The target was the B5 domain of the phenylalanine--tRNA ligase beta subunit from Leptospira interrogans serogroup Icterohaemorrhagiae serovar copenhageni.

Target sequence: HKEVRIHTDIHFINAKLGVTLSQGDITDILERLHFIVSWKGEHLEVLVPKFRHNYDVTIPEDLVEEIGRTKGYDTIQV

Starting nanobody, numbered sequentially along the chain: QVQLQESGGGLVQAGGSLRLSCAASGNISNIYIMGWYRQAPGKEREFVASIYADGSISYADSVKGRFTISRDNAKNTVYLQMNSLKPEDTAVYYCAVFFNVPVVDGDDYEYWGQGTQVTVSS

All structures and changes in binding described here were predicted by computation, and none was measured.

## Mutant 1

With the starting design as the parent, Y32->W and V101->L kept predicted affinity at about baseline. In CDR1, W32 lay against target I59 and P60 as the tyrosine had, and in CDR3, L101 took over the valine's contact with target T58. Binder S50 gained a hydrogen bond to target D9, but the larger side chains found no new partners. The parent was retained.

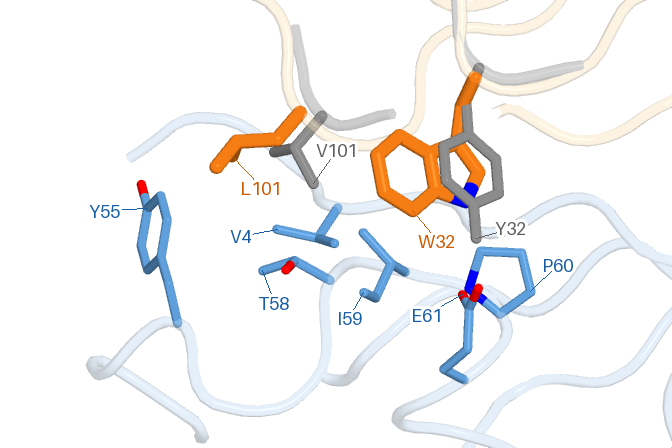
Y32->W and V101->L near target T58, I59 and P60, with old side chains in gray, new ones in orange and target residues in blue. In every panel, a dashed line is a polar contact in that particular model; the text follows the consensus of the predictions, so the two can differ.

## Mutant 2

With Y52->W and V104->A present, the binder's hold was predicted to loosen, and no reliable bound structure emerged. In the parent, Y52 of CDR2 hydrogen-bonded to target T8 and D9 while nestling against target F12 and P60. Tryptophan is bulkier and lacks the hydroxyl, so it probably suited this partly polar site poorly. V104 in CDR3 had made no stable contact.

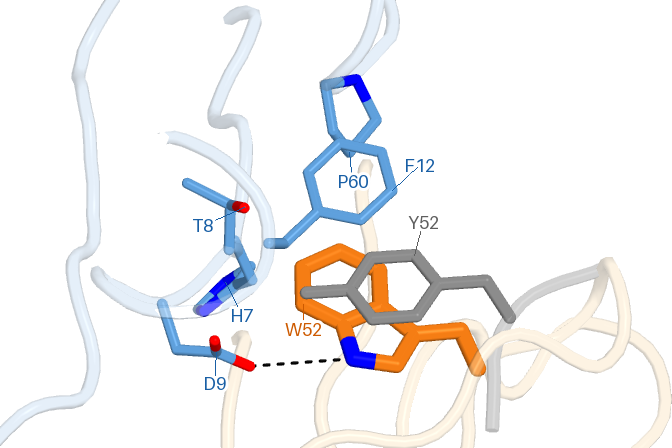
Y52->W among target T8, D9, F12 and P60.

## Mutant 3

For the binder carrying D54->S, D105->S and Y109->V, modelled association was disfavored relative to the parent, and the binding geometry was uncertain. D54 in CDR2 had formed a salt bridge with target K16. In CDR3, D105 had touched target K2, while Y109 had covered target V4 and R5 and hydrogen-bonded to the backbone of target E3. The loss of the charge pair was a plausible cause, though the three effects could not be separated.

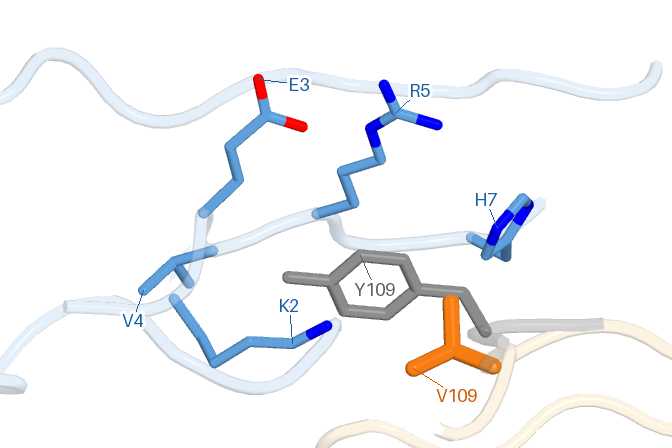
Y109->V beside target K2, E3, V4 and R5.

## Mutant 4

When Y52->I, S58->N and N100->S were introduced, the computed verdict was impaired binding, with no dependable placement on the target. Isoleucine could supply neither the ring nor the hydroxyl of Y52. S58, also in CDR2, had hydrogen-bonded to target D9 and the backbone of target F12, whereas N100 in CDR3 had only grazed the surface. Disruption of the CDR2 bonds around target D9 seemed the likelier explanation.

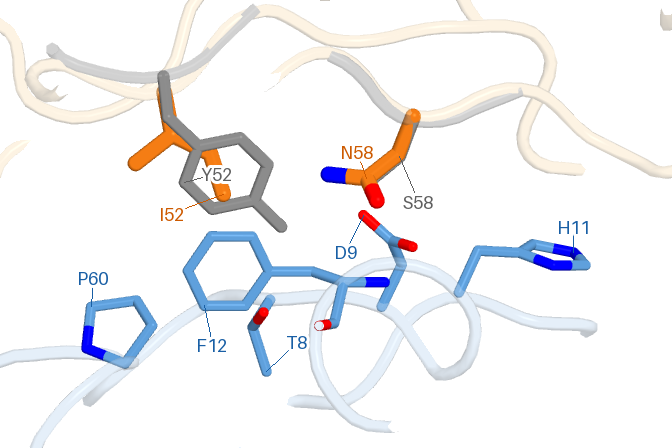
Y52->I and S58->N, laid onto the parent's pose, near target T8, D9, F12 and P60.

## Mutant 5

For the Y59->I, F98->E mutant, the predicted strength of binding shrank, and the complex could not be modelled with confidence. Y59 in CDR2 had merely brushed target H11, but F98 in CDR3 had rested against target H7 and H43. Glutamate replaced a flat ring suited to histidine faces with a charge that is costly to shield from water, which may have accounted for the decline.

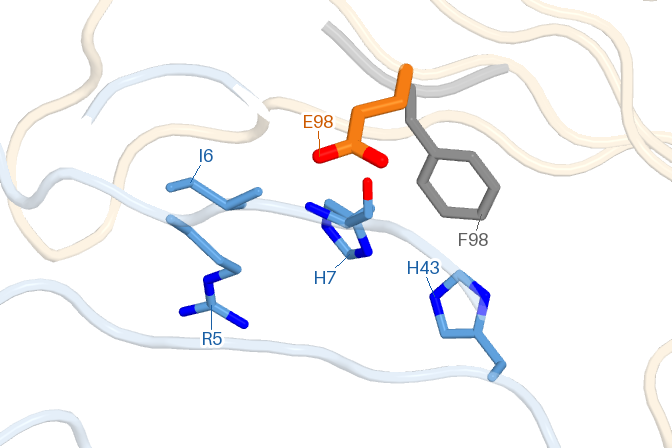
F98->E, laid onto the parent's pose, beside target H7 and H43.

## Mutant 6

Measured against the parent only in computation, Y32->H and F98->S lowered predicted affinity and left the bound arrangement unresolved. Histidine offered a smaller, more polar ring to target I59 and P60, and serine was probably too short to cover target H7 and H43. Both polar replacements of F98 had now fared poorly, although each came with a second mutation.

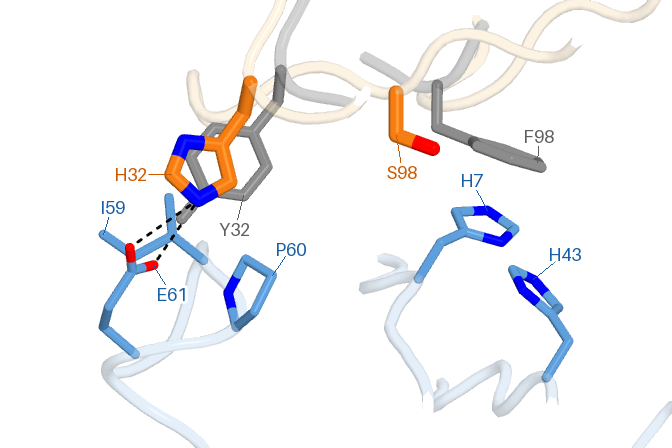
Y32->H and F98->S with target H7, H43, I59 and P60.

## Mutant 7

Once I57->L and N100->Y were in place, the binder's hold was expected to tighten. Position 57 in CDR2 had no lasting target contact before or after. Where N100 had skimmed target R5, T58 and I59, Y100 settled onto target I59, a plausible nonpolar gain that was not tested alone.

Elsewhere, binder D61 and D107 gained backbone hydrogen bonds to target E42 and K2, respectively, and binder Y109 reached target K2. Binder Y32 lost target I59, and framework F47 lost target H11 and E42. This mutant became the parent.

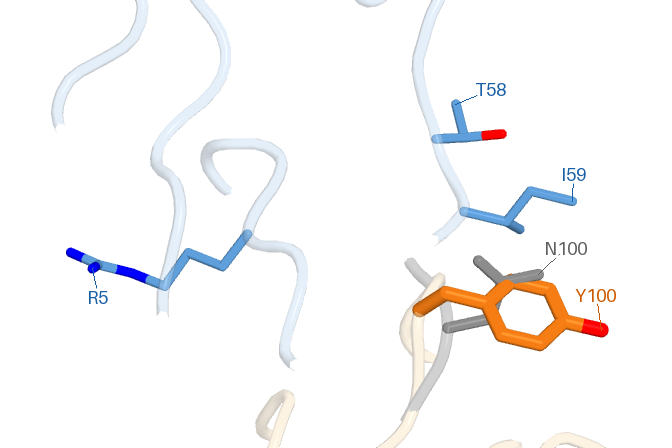
N100->Y next to target R5, T58 and I59.

## Mutant 8

The binder carrying S58->Y and G106->E was predicted to associate less favorably than the new parent, and its position on the target was unclear. Tyrosine put a large ring where a small serine had hydrogen-bonded to target D9. Glutamate restricted a flexible CDR3 position that had lightly touched target K2. Either change could have been responsible.

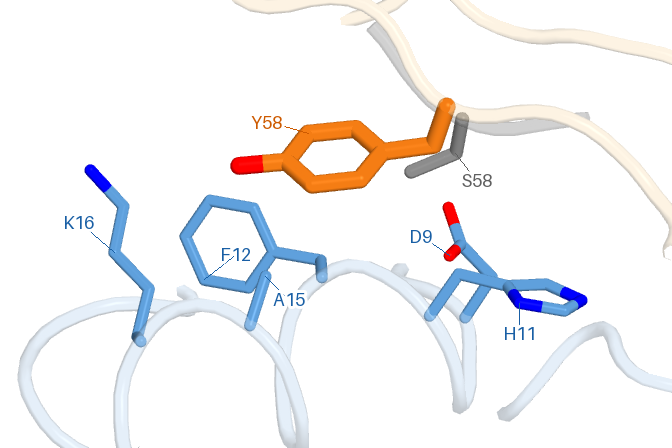
S58->Y near target D9, H11, F12 and A15.

## Mutant 9

When S58->Y, V101->D and G106->E were combined, the prediction was again impairment. This time contacts could be read. Y58 lay across target H11, F12 and A15 on a helix, binder S50 bonded to target D9 in place of S58, and binder F47 regained target H11 and E42. Position 101 made no steady contact as either valine or aspartate.

However, E106 sat near the like charge of target E3, binder S56 left target F12, and the backbone bonds of binder D61 and D107 disappeared. These costs may have outweighed the new packing.

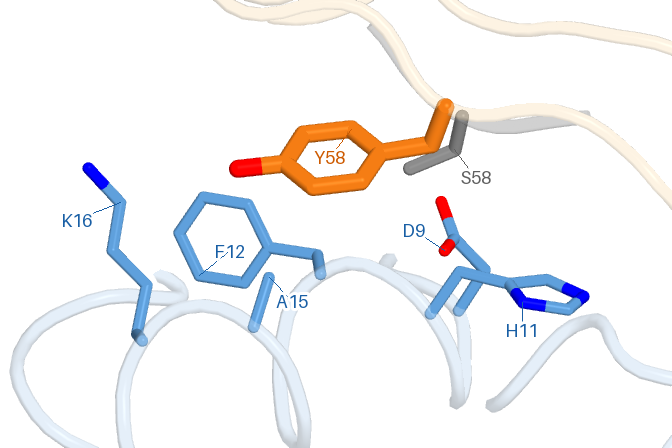
S58->Y against target H11, F12 and A15.

## Mutant 10

For the Y52->W, G106->T mutant, computed binding strength fell sharply, and no trustworthy complex was obtained. G106 had been peripheral, just reaching target K2, while Y52 had still joined hydrogen bonds to target T8 and D9 with packing on target F12 and P60. A second decline with tryptophan, alongside a different companion mutation, strengthened the inference that this site favored tyrosine.

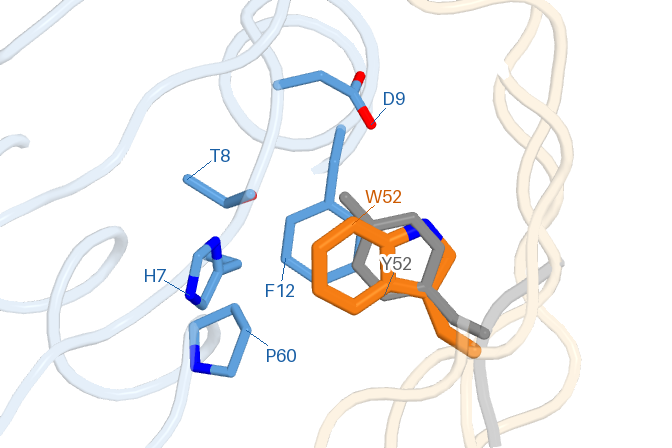
Y52->W with target H7, T8, D9, F12 and P60.

## Mutant 11

Relative to the parent, I33->L, S58->Y and G106->E raised predicted affinity. In CDR1, I33 had only grazed target H7 and T8, whereas L33 packed against target H7. Y58 again covered target H11, F12 and A15, with binder S50 bonding to target D9, and E106 made no stable contact. Binder Y32 recovered target I59 and binder F47 recovered target E42, while binder S56 lost target F12.

This mutant differed from mutant 8 only by I33->L, so leucine made the difference in this background. Branching farther from the backbone, it may have fitted the histidine better and helped seat the neighboring loops. All three mutations passed into the new parent.

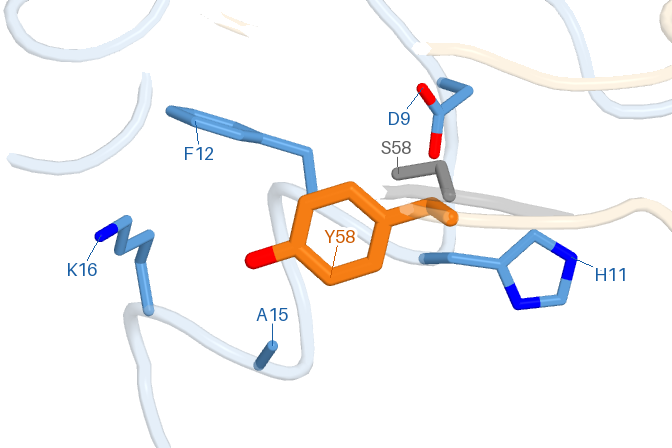
S58->Y alongside target D9, H11, F12 and A15.

## Mutant 12

With L33->H, D54->K and Y58->W present, the modelled hold loosened greatly, and the mutant had no well-defined binding mode. Histidine made the contact with target H7 more polar, and tryptophan demanded more room against target H11, F12 and A15. Lysine put a positive charge where D54 had paired with target K16. Repulsion there was an evident risk, but its share of the loss was unknown.

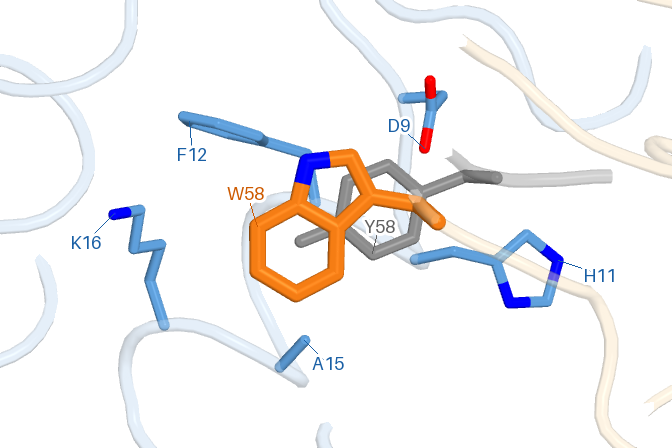
Y58->W near target H11, F12, A15 and K16.

## Mutant 13

For the binder carrying A53->R and Y100->N, predicted association was less favorable than for the parent. Position 53 in CDR2 had no steady partner in either form, and N100 still touched target I59. Binder Y32 traded a hydrogen bond to the backbone of target H7 for one to target E61. Binder Y109 gained contacts with target E3 and R5, while binder F47 lost target H43 and binder D107 lost target K2. The result was consistent with a benefit from Y100, but these mixed exchanges did not explain it.

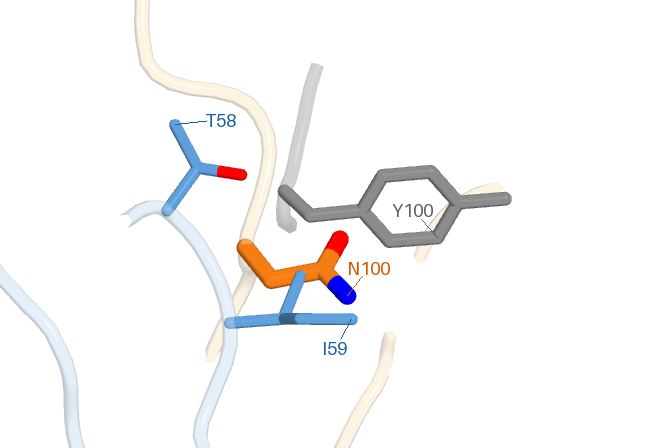
Y100->N beside target T58 and I59.

## Mutant 14

When Y58->N and Y100->F were introduced, the computed outcome was severe impairment, with no convincing bound structure. Asparagine was probably too small and polar to replace the ring spanning target H11, F12 and A15. Phenylalanine kept a ring available for target I59 and removed only a hydroxyl. Position 58 was thus the stronger suspect, though neither mutation was isolated.

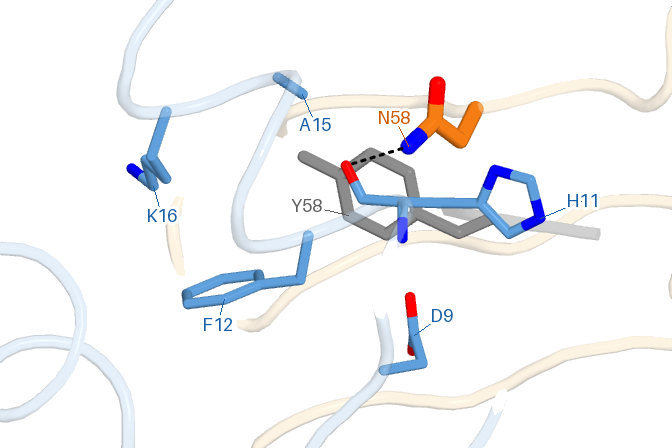
Y58->N near target H11, F12 and A15.

## Mutant 15

For the Y32->P, S50->T, Y52->H mutant, expected binding strength dropped steeply, and the binder could not be placed reliably. Proline removed the ring lying on target I59 and P60 and probably the hydrogen bond to the backbone of target H7. Threonine added a methyl group to the CDR2 residue bonding to target D9. Histidine lacked the reach of Y52 toward target T8 and D9. Several central contacts were therefore put at risk together.

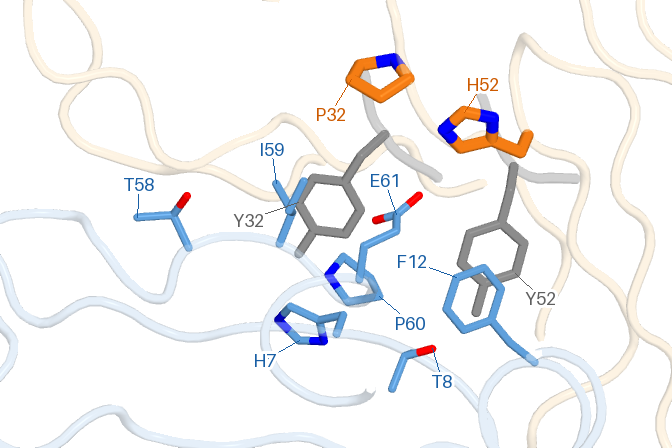
Y52->H and Y32->P, laid onto the parent's pose, with target H7, T8, F12, I59 and P60.

## Mutant 16

With the parent as the baseline, V101->D and Y109->S increased predicted affinity. Position 101 remained without a steady contact. Y109 had by now only brushed target E3, and S109 just reached target R5 and H7. Binder Y52 added packing on target D9, and binder Y100 shifted from target I59 to T58. Binder D107 lost its bond to target K2, and binder E110 its packing on target H7. The contacts did not clearly explain the gain, and both mutations were kept.

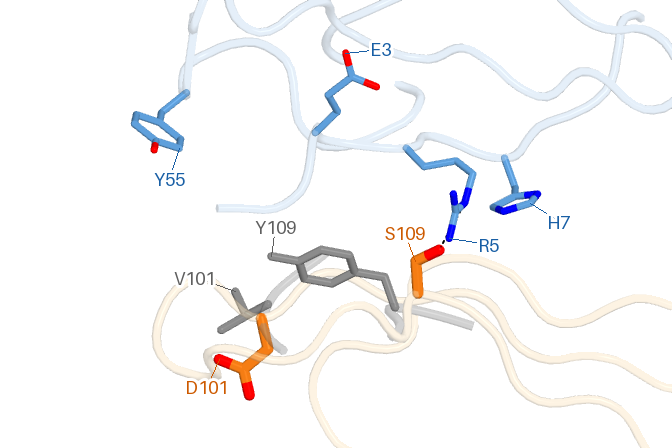
Y109->S and V101->D with target E3, R5, H7 and Y55.

## The final design and the target's preferences

Mutant 16 was the best design overall, with a confidently modelled interface and far better predicted binding than the start. It carried I33->L, I57->L, S58->Y, N100->Y, V101->D, G106->E and Y109->S.

Final sequence: QVQLQESGGGLVQAGGSLRLSCAASGNISNIYLMGWYRQAPGKEREFVASIYADGSLYYADSVKGRFTISRDNAKNTVYLQMNSLKPEDTAVYYCAVFFYDPVVDEDDSEYWGQGTQVTVSS

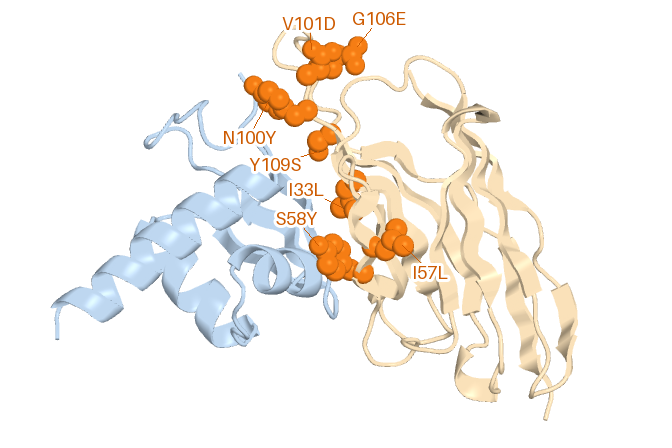
The whole final complex, with the target in pale blue, the binder in pale orange and side chains that differ from the start as orange spheres.

The predictions favored aromatic and nonpolar side chains around a few well-placed polar bonds. In CDR2, these were Y52 for target T8, D9, F12 and P60, S50 for target D9, and an acidic D54 for target K16. Tyrosine at binder position 58 suited the helix face at target H11, F12 and A15, but came out ahead only in designs with L33 against target H7.

Around these, the models favored a large ring at binder position 32 for target I59 and P60, F98 for target H7 and H43, and Y100 near target T58 and I59. Framework Y37 and F47, which met target H43, and binder E110, which bonded to target H7, also contributed contacts but were never varied. Binder positions 101, 106 and 109 accepted polar residues at the margin.

The changes to avoid, judging from mutants that each carried several mutations, were replacing Y52, making position 98 polar, removing or reversing the charge of D54, and putting histidine or proline at 32, histidine at 33, or asparagine or tryptophan at 58.